A minibinder on the surface of Rpo8

The binder in this study covers a stretch of beta strands, their adjoining loops and a little helix on Rpo8, a subunit of the DNA-directed RNA polymerase of Acidilobus. This surface mixes aromatic and aliphatic side chains with charged groups and exposed backbone. All structures and binding effects described here are computed predictions, not measurements.

Target sequence: MVSLSLEVKDVQPSKLEGVKIARAEGQSETVTFDVIESIYTVNSGDKIEIVIDESKPNDLDSFEFCGHGYLAADESKGFTLLSLWGILFKFAPPLGLKADTKYYLCMRRVKG

Starting binder, 85 residues: GEEEIEEMAEKIYDEMVKEGKEPTNPEERKEFVEAFKQLIKKGKENQGDDEEKRKEFIKLMIELIKKFQNSPVFRKEMKFVLIKF

Here is the predicted structure of the unmutated complex.
């Protein structure tokens, strides 16, 4: 299980209508991810938690968004790219996840 | 399977109708069920970062959301659709 506490630093438009790209930072991590605004929203300054695990979390209702997917790139490239049915989460530095394993990624906003 | 997806779509639509206090609209019901089935099929095919497949899936999802976003039942189901299949 990987658990990251992050602050959203930037939210930019994307080429896909209704989708924005957010960048969030922790103490030593950076995450860039797709935001489908009709499902969930984030704004600069928001505090978020991202949990990644091979097992489905027991407390699904506490999360604003969850997906289940594979790494879309080899971590030897210097990052983890997780694809949740094409919704992309890119982590730097790499998280040390397994290439052929399916992961749950869940995200929630936390009290700022 | 496809039958499980269809049953879920039918259940979601019927719960949305209960929220609205209106009779079931057969044509809208059929449209929703087919759109939901296509969304799940395209989502399952999209396990990587292929830009064209990503655009197609996301477009289907947004189109469905635009039609039903005023339903709290629909919004709740969409939050977790990616982990049900």
């Amino acid at each position: 299980m990987v658990s990251l506490s992050l602050e959203v630093k930037d939210v930019q438009p994307s080429k896909l209508e209704g989708v924005k790209i957010a960048r969030a930072e922790g103490q030593s991590e950076t995450v860039t991810f797709d935001v489908i605004e009709s499902i969930y929203t984030v704004n600069s300054g928001d505090k978020i938690e991202i949990v990644i695990d091979e097992s489905k979390p027991n407390d699904l209702d506490s999360f604003e968004f969850c997906g289940h997917g594979y790494l879309a790139a080899d971590e030897s490239k210097g990052f983890t790219l997780l694809s949740l049915w094409g919704i992309l989460f890119k982590f730097a530095p790499p998280l040390g996840l397994k290439a052929d394993t399916k992961y749950y990624l869940c995200m929630r906003r936390v009290k700022g | 399977g496809e039958e499980e997806i269809e049953e879920m779509a039918e259940k979601i639509y019927d719960e949305m109708v209960k929220e609205g206090k209106e009779p079931t609209n057969p044509e809208e019901r059929k449209e929703f069920v087919e759109a939901f089935k296509q969304l799940i099929k395209k989502g399952k095919e999209n396990q990587g970062d292929d830009e064209e497949k990503r655009k197609e899936f996301i477009k289907l999802m947004i189109e469905l959301i635009k039609k039903f976003q005023n339903s709290p039942v629909f919004r709740k189901e969409m939050k977790f659709v990616l982990i049900k299949f």

Every substitution is made in the binder, and each design is built on and compared with the running best, initially the starting binder.

The first design makes K55Y and I58R in helix 3, where both original residues rest on target L16. It ranks far worse, and no reliable bound structure emerges. A charge or a bulky ring may fit poorly beside this leucine.

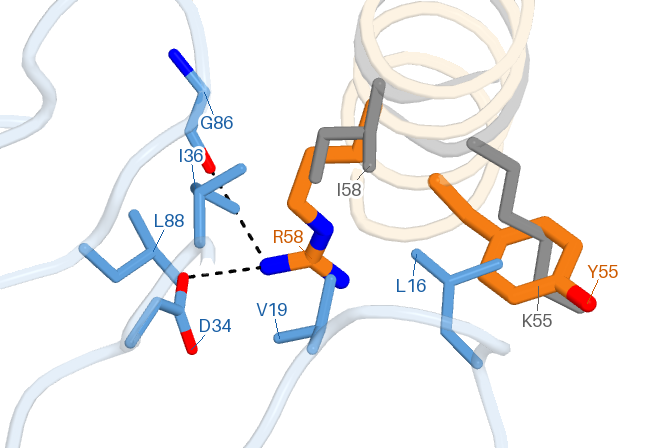
K55Y and I58R are shown with old side chains in gray, new ones in orange and target residues, including L16 and V19, in blue. Only one of the repeated predictions is pictured each time, with dashes for its possible hydrogen bonds; only those that persist from model to model count as bonds in the text.

The next design combines G43Q, G48K, I65A and S71K. G43 grazes target W85, the G48 backbone hydrogen-bonds to target S83, I65 covers target S38 and I39, and S71 has no lasting contact. The set is predicted to destabilize the complex greatly, leaving its geometry uncertain. Crowding at the glycine sites and lost isoleucine packing are both plausible causes.

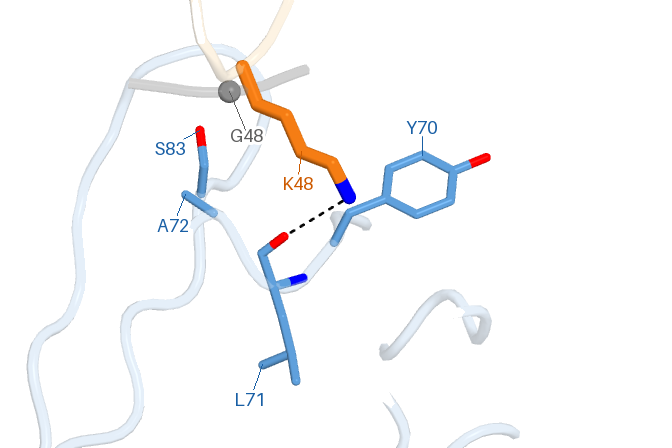
G48K is shown near target Y70, A72 and S83.

I58L alters a contact with target L16, while K79M replaces a helix 4 lysine lying against target E64. This design ranks worse. L58 keeps the same partner, and M79 moves to target F65 and C66. Losing a positive charge near the glutamate may matter, though so may the new shape at position 58.

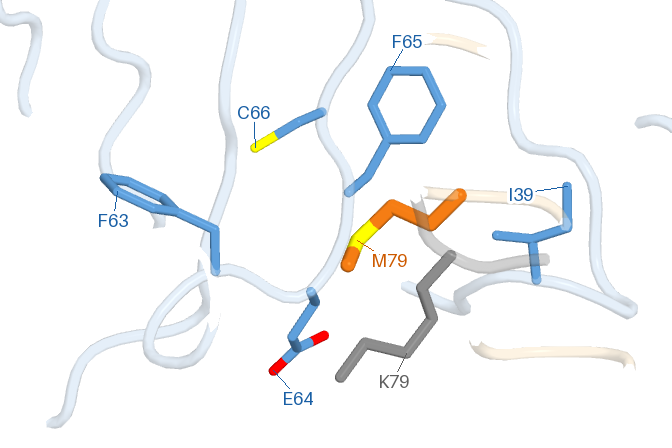
K79M appears beside target E64, F65 and C66.

D49F changes a loop residue touching target A72, L81 and L88, and L82Q changes a helix 4 residue touching target F65, G67 and W85. The pair is predicted to stabilize the complex and is carried forward. F49 rests on target A72, while Q82 packs against target G67, L84 and W85 and hydrogen-bonds to the backbone of H68 and L84. Its amide probably satisfies polar groups that a leucine side chain cannot, although F49 may also contribute.

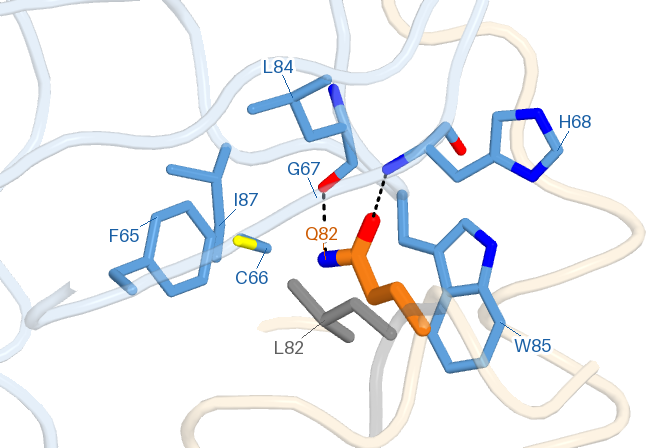
L82Q is shown among target G67, H68, L84 and W85.

I40G, M61I, M78L and K79R come together. I40 touches target W85, M61 touches target I36, I39 and I87, and M78 and K79 both meet target I39, with K79 also bonding to target E64 and C66. The design ranks far worse and cannot be placed with confidence. Removing a side chain from the tryptophan's surroundings is one possible cause.

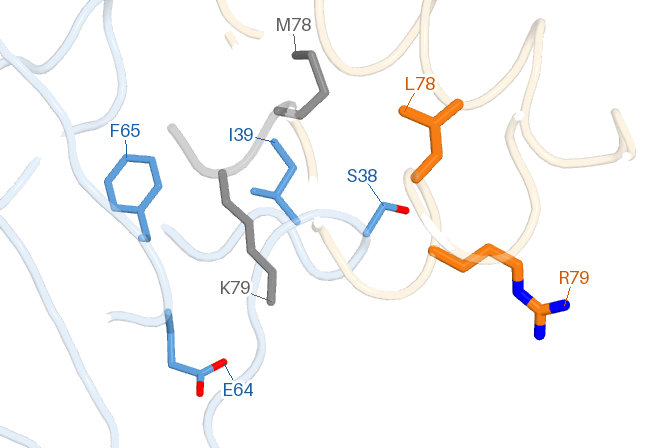
K79R and M78L are laid onto the earlier design's pose near target S38, I39 and E64.

Another design makes I65G, K66E, Q69L and F80K. I65 covers target S38 and I39, K66 forms a salt bridge with target E17, Q69 brushes target S38, and F80 sits among target L60, F63, F65 and C66. A large destabilization is predicted, with no dependable pose. Stripping hydrophobic packing from two helices while reversing a paired charge would plausibly explain it.

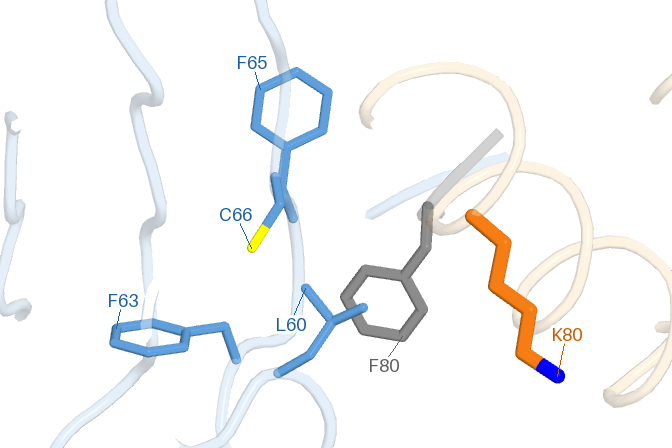
F80K appears with target L60, F63, F65 and C66.

N46L and Q82F replace two amides that hydrogen-bond to the target backbone, loop residue N46 at W85 and Q82 at H68 and L84. The result ranks far worse. Both new residues touch target W85, and F82 makes hydrogen bonds through its own backbone. Neither side chain can form one, however, which is a likely cost.

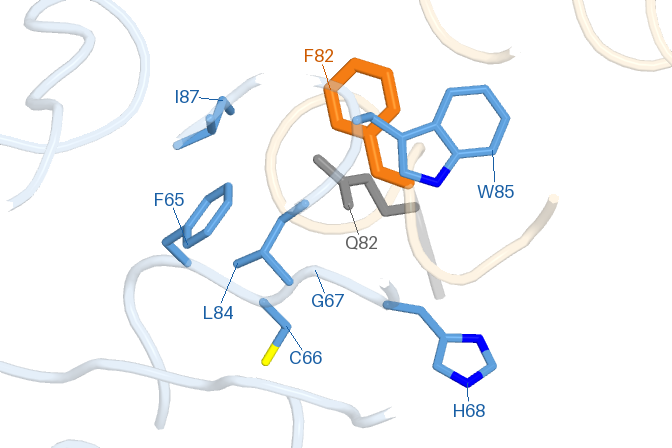
Q82F is shown beside target H68, W85 and I87.

F80Y and I83V lie in helix 4, where F80 contacts target L60, F63, F65 and C66, and I83 contacts target K56, L60, C66 and Y104. This design ranks better and becomes the running best. V83 keeps the same partners, while Y80 stays against target L60 and C66 and hydrogen-bonds to the backbone of L60 and F63. The hydroxyl probably adds a polar anchor to the ring's packing, though its effect cannot be separated from the valine's.

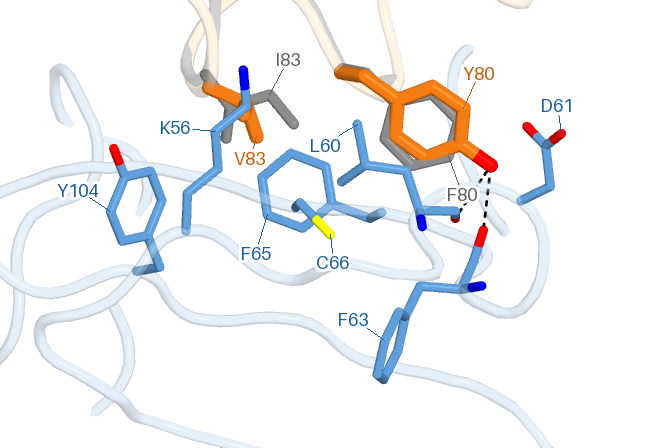
F80Y and I83V are shown with target L60, F63, C66 and Y104.

Y80K and Q82L replace the tyrosine bonded to target L60 and F63 and the glutamine bonded to target H68 and L84. Together they are predicted to destabilize the complex severely. K80 finds no steady partner and L82 only leans on target F65, suggesting that helix 4 loses both packing and polar anchoring.

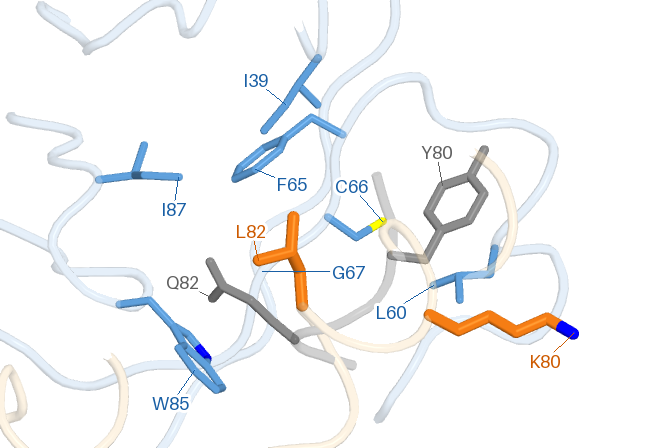
Y80K and Q82L appear near target L60, F65, C66 and W85.

The next design combines I65G, Q82L, V83L and K84F. I65 covers target S38 and I39, Q82 bonds to target H68 and L84, V83 meets the patch around target Y104, and K84 has no regular partner. It ranks far worse, with no convincing bound arrangement. The loss of the isoleucine and the amide may be responsible.

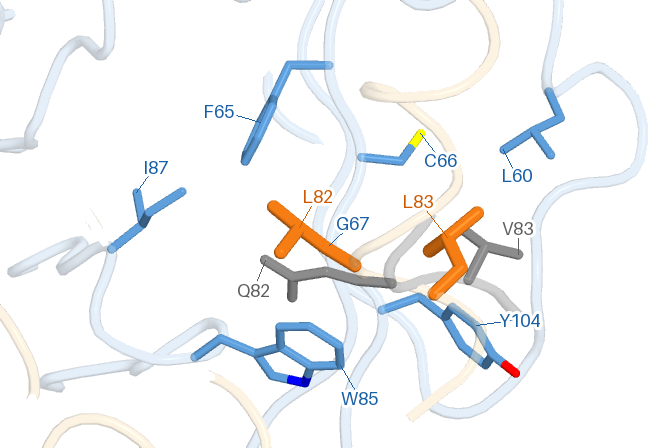
Q82L and V83L are shown with target C66, G67, W85 and Y104.

M8L and E15K, at helix 1 sites without stable target contacts, accompany M61L and R75K. M61 touches target I36, and R75 hydrogen-bonds to the backbone of target S38. The design ranks better, and all four substitutions are kept. L61 now lies against target I39, K75 only grazes target S38, and the helix 1 sites stay out of the interface. Leucine may fit the aliphatic patch well, but the contacts do not clearly explain the gain.

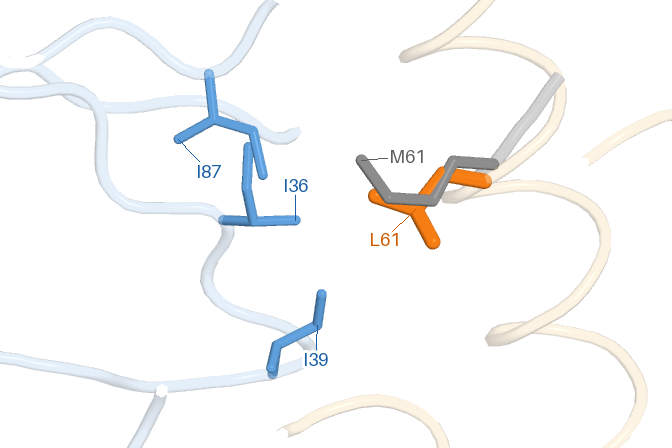
M61L appears beside target I36, I39 and I87.

G43F and N46I change a helix 2 glycine that skims target W85 and the asparagine bonded to that tryptophan's backbone. The pair is predicted to destabilize the complex greatly. F43 reaches the tryptophan, but binder K44 loses contact with it, and I46 merely brushes target Y70. The added packing apparently cannot make up for what is displaced.

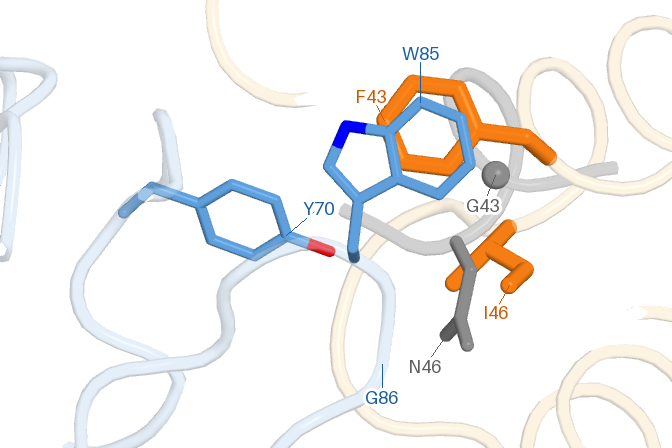
G43F and N46I are shown near target Y70, W85 and G86.

G43A and N46Q alter the same two neighbors of target W85, each by one carbon. This design also ranks far worse. A43 touches the tryptophan, binder K44 again leaves it, and Q46 hardly reaches target W85 and G86. The site may need asparagine's exact length, the room left by glycine, or both.

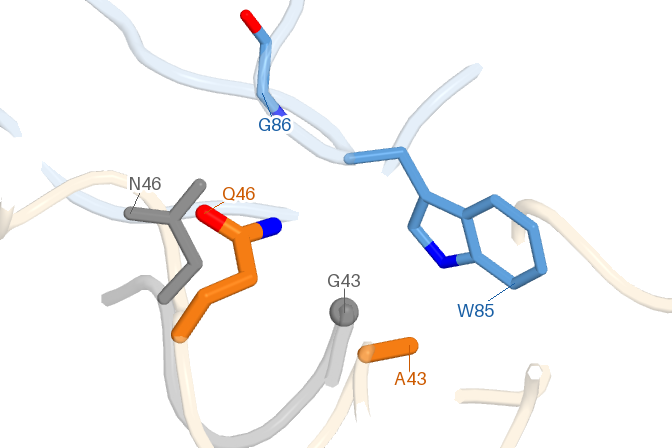
G43A and N46Q appear with target W85 and G86.

F49D and Q82L restore two starting residues, where F49 now touches target L88 and Q82 bonds to target H68 and L84. The reversal ranks worse. D49 regains its original contacts, while L82 rests on target W85 without the hydrogen bonds. This again suggests a role for the amide, though position 49 changes alongside it.

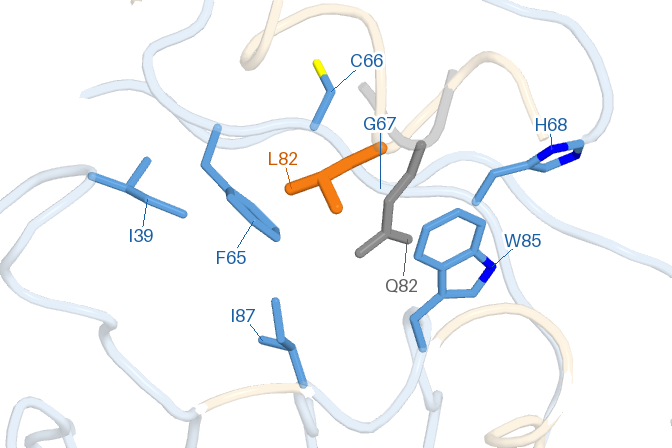
Q82L is shown near target G67, H68 and W85.

L61I and I62K affect helix 3 residues lying against target I39 and G18, respectively. They are predicted to destabilize the complex. K62 hydrogen-bonds to the backbone of target E17, but I61 makes only glancing contact with target I36 and I39. Looser hydrophobic packing probably outweighs the new bond.

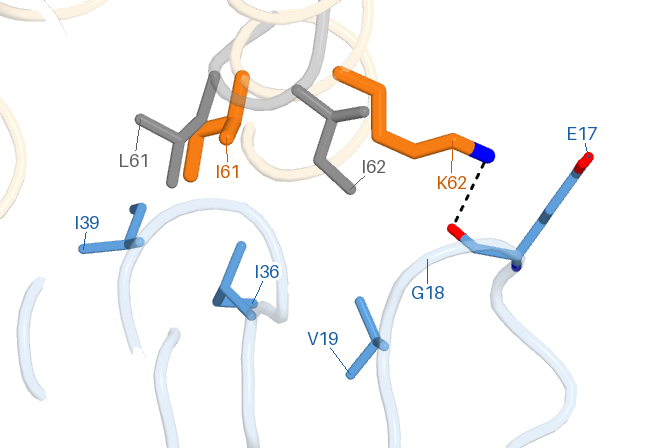
L61I and I62K appear beside target E17, G18, I36 and I39.

I65K replaces the isoleucine covering target S38 and I39, and M78L replaces a methionine that now scarcely meets target I39. The design ranks far worse. K65 retains only target S38, and L78 remains peripheral. Uncovering target I39 is a likely cause, consistent with the designs carrying alanine or glycine at binder position 65.

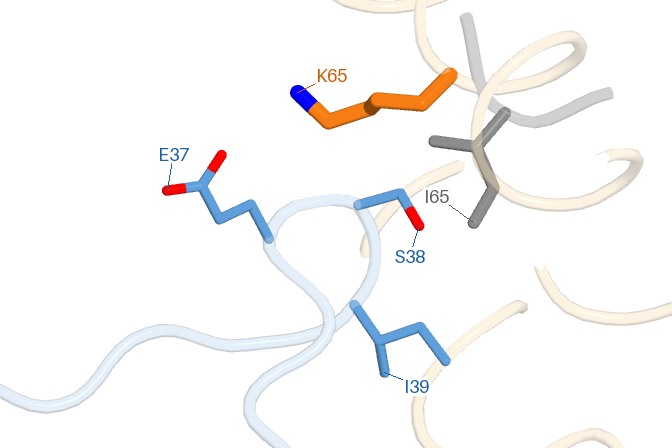
I65K is shown with target E37, S38 and I39.

The best design overall carries M8L, E15K, D49F, M61L, R75K, F80Y, L82Q and I83V. It ranks far better than the starting binder, and its interface is predicted with confidence.

Final binder: GEEEIEELAEKIYDKMVKEGKEPTNPEERKEFVEAFKQLIKKGKENQGFDEEKRKEFIKLLIELIKKFQNSPVFKKEMKYVQVKF

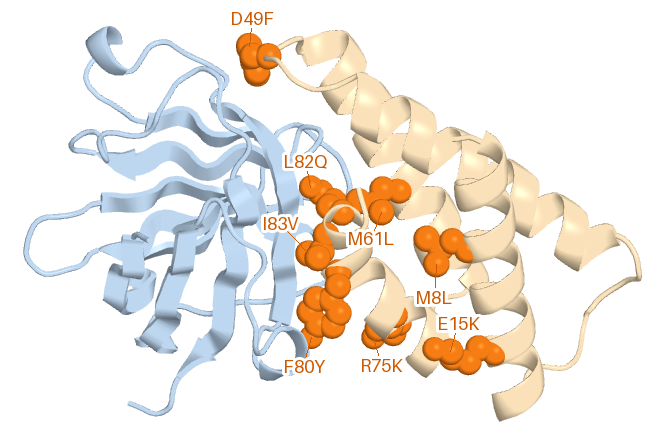
The final complex is shown with the target in pale blue, the binder in pale orange and the side chains that differ from the start as orange spheres.

The predictions favor a binder that combines hydrophobic packing with hydrogen bonds to the target's exposed backbone. Binder N46, Y80 and Q82 supply such bonds through a short amide, an aromatic hydroxyl and a longer amide. Aliphatic residues at binder positions 61 and 65 cover target I39, and V83 fits beside target L60 and Y104. Binder I40, K44, F57 and F85 surround target W85, while R54, never varied, forms a salt bridge with target D34.

Because substitutions always come in groups, these preferences remain inferences. Within that limit, the predictions disfavor shrinking or charging binder I65, placing lysine at position 80, exchanging Q82 for a hydrophobic residue, and enlarging G43 while replacing N46.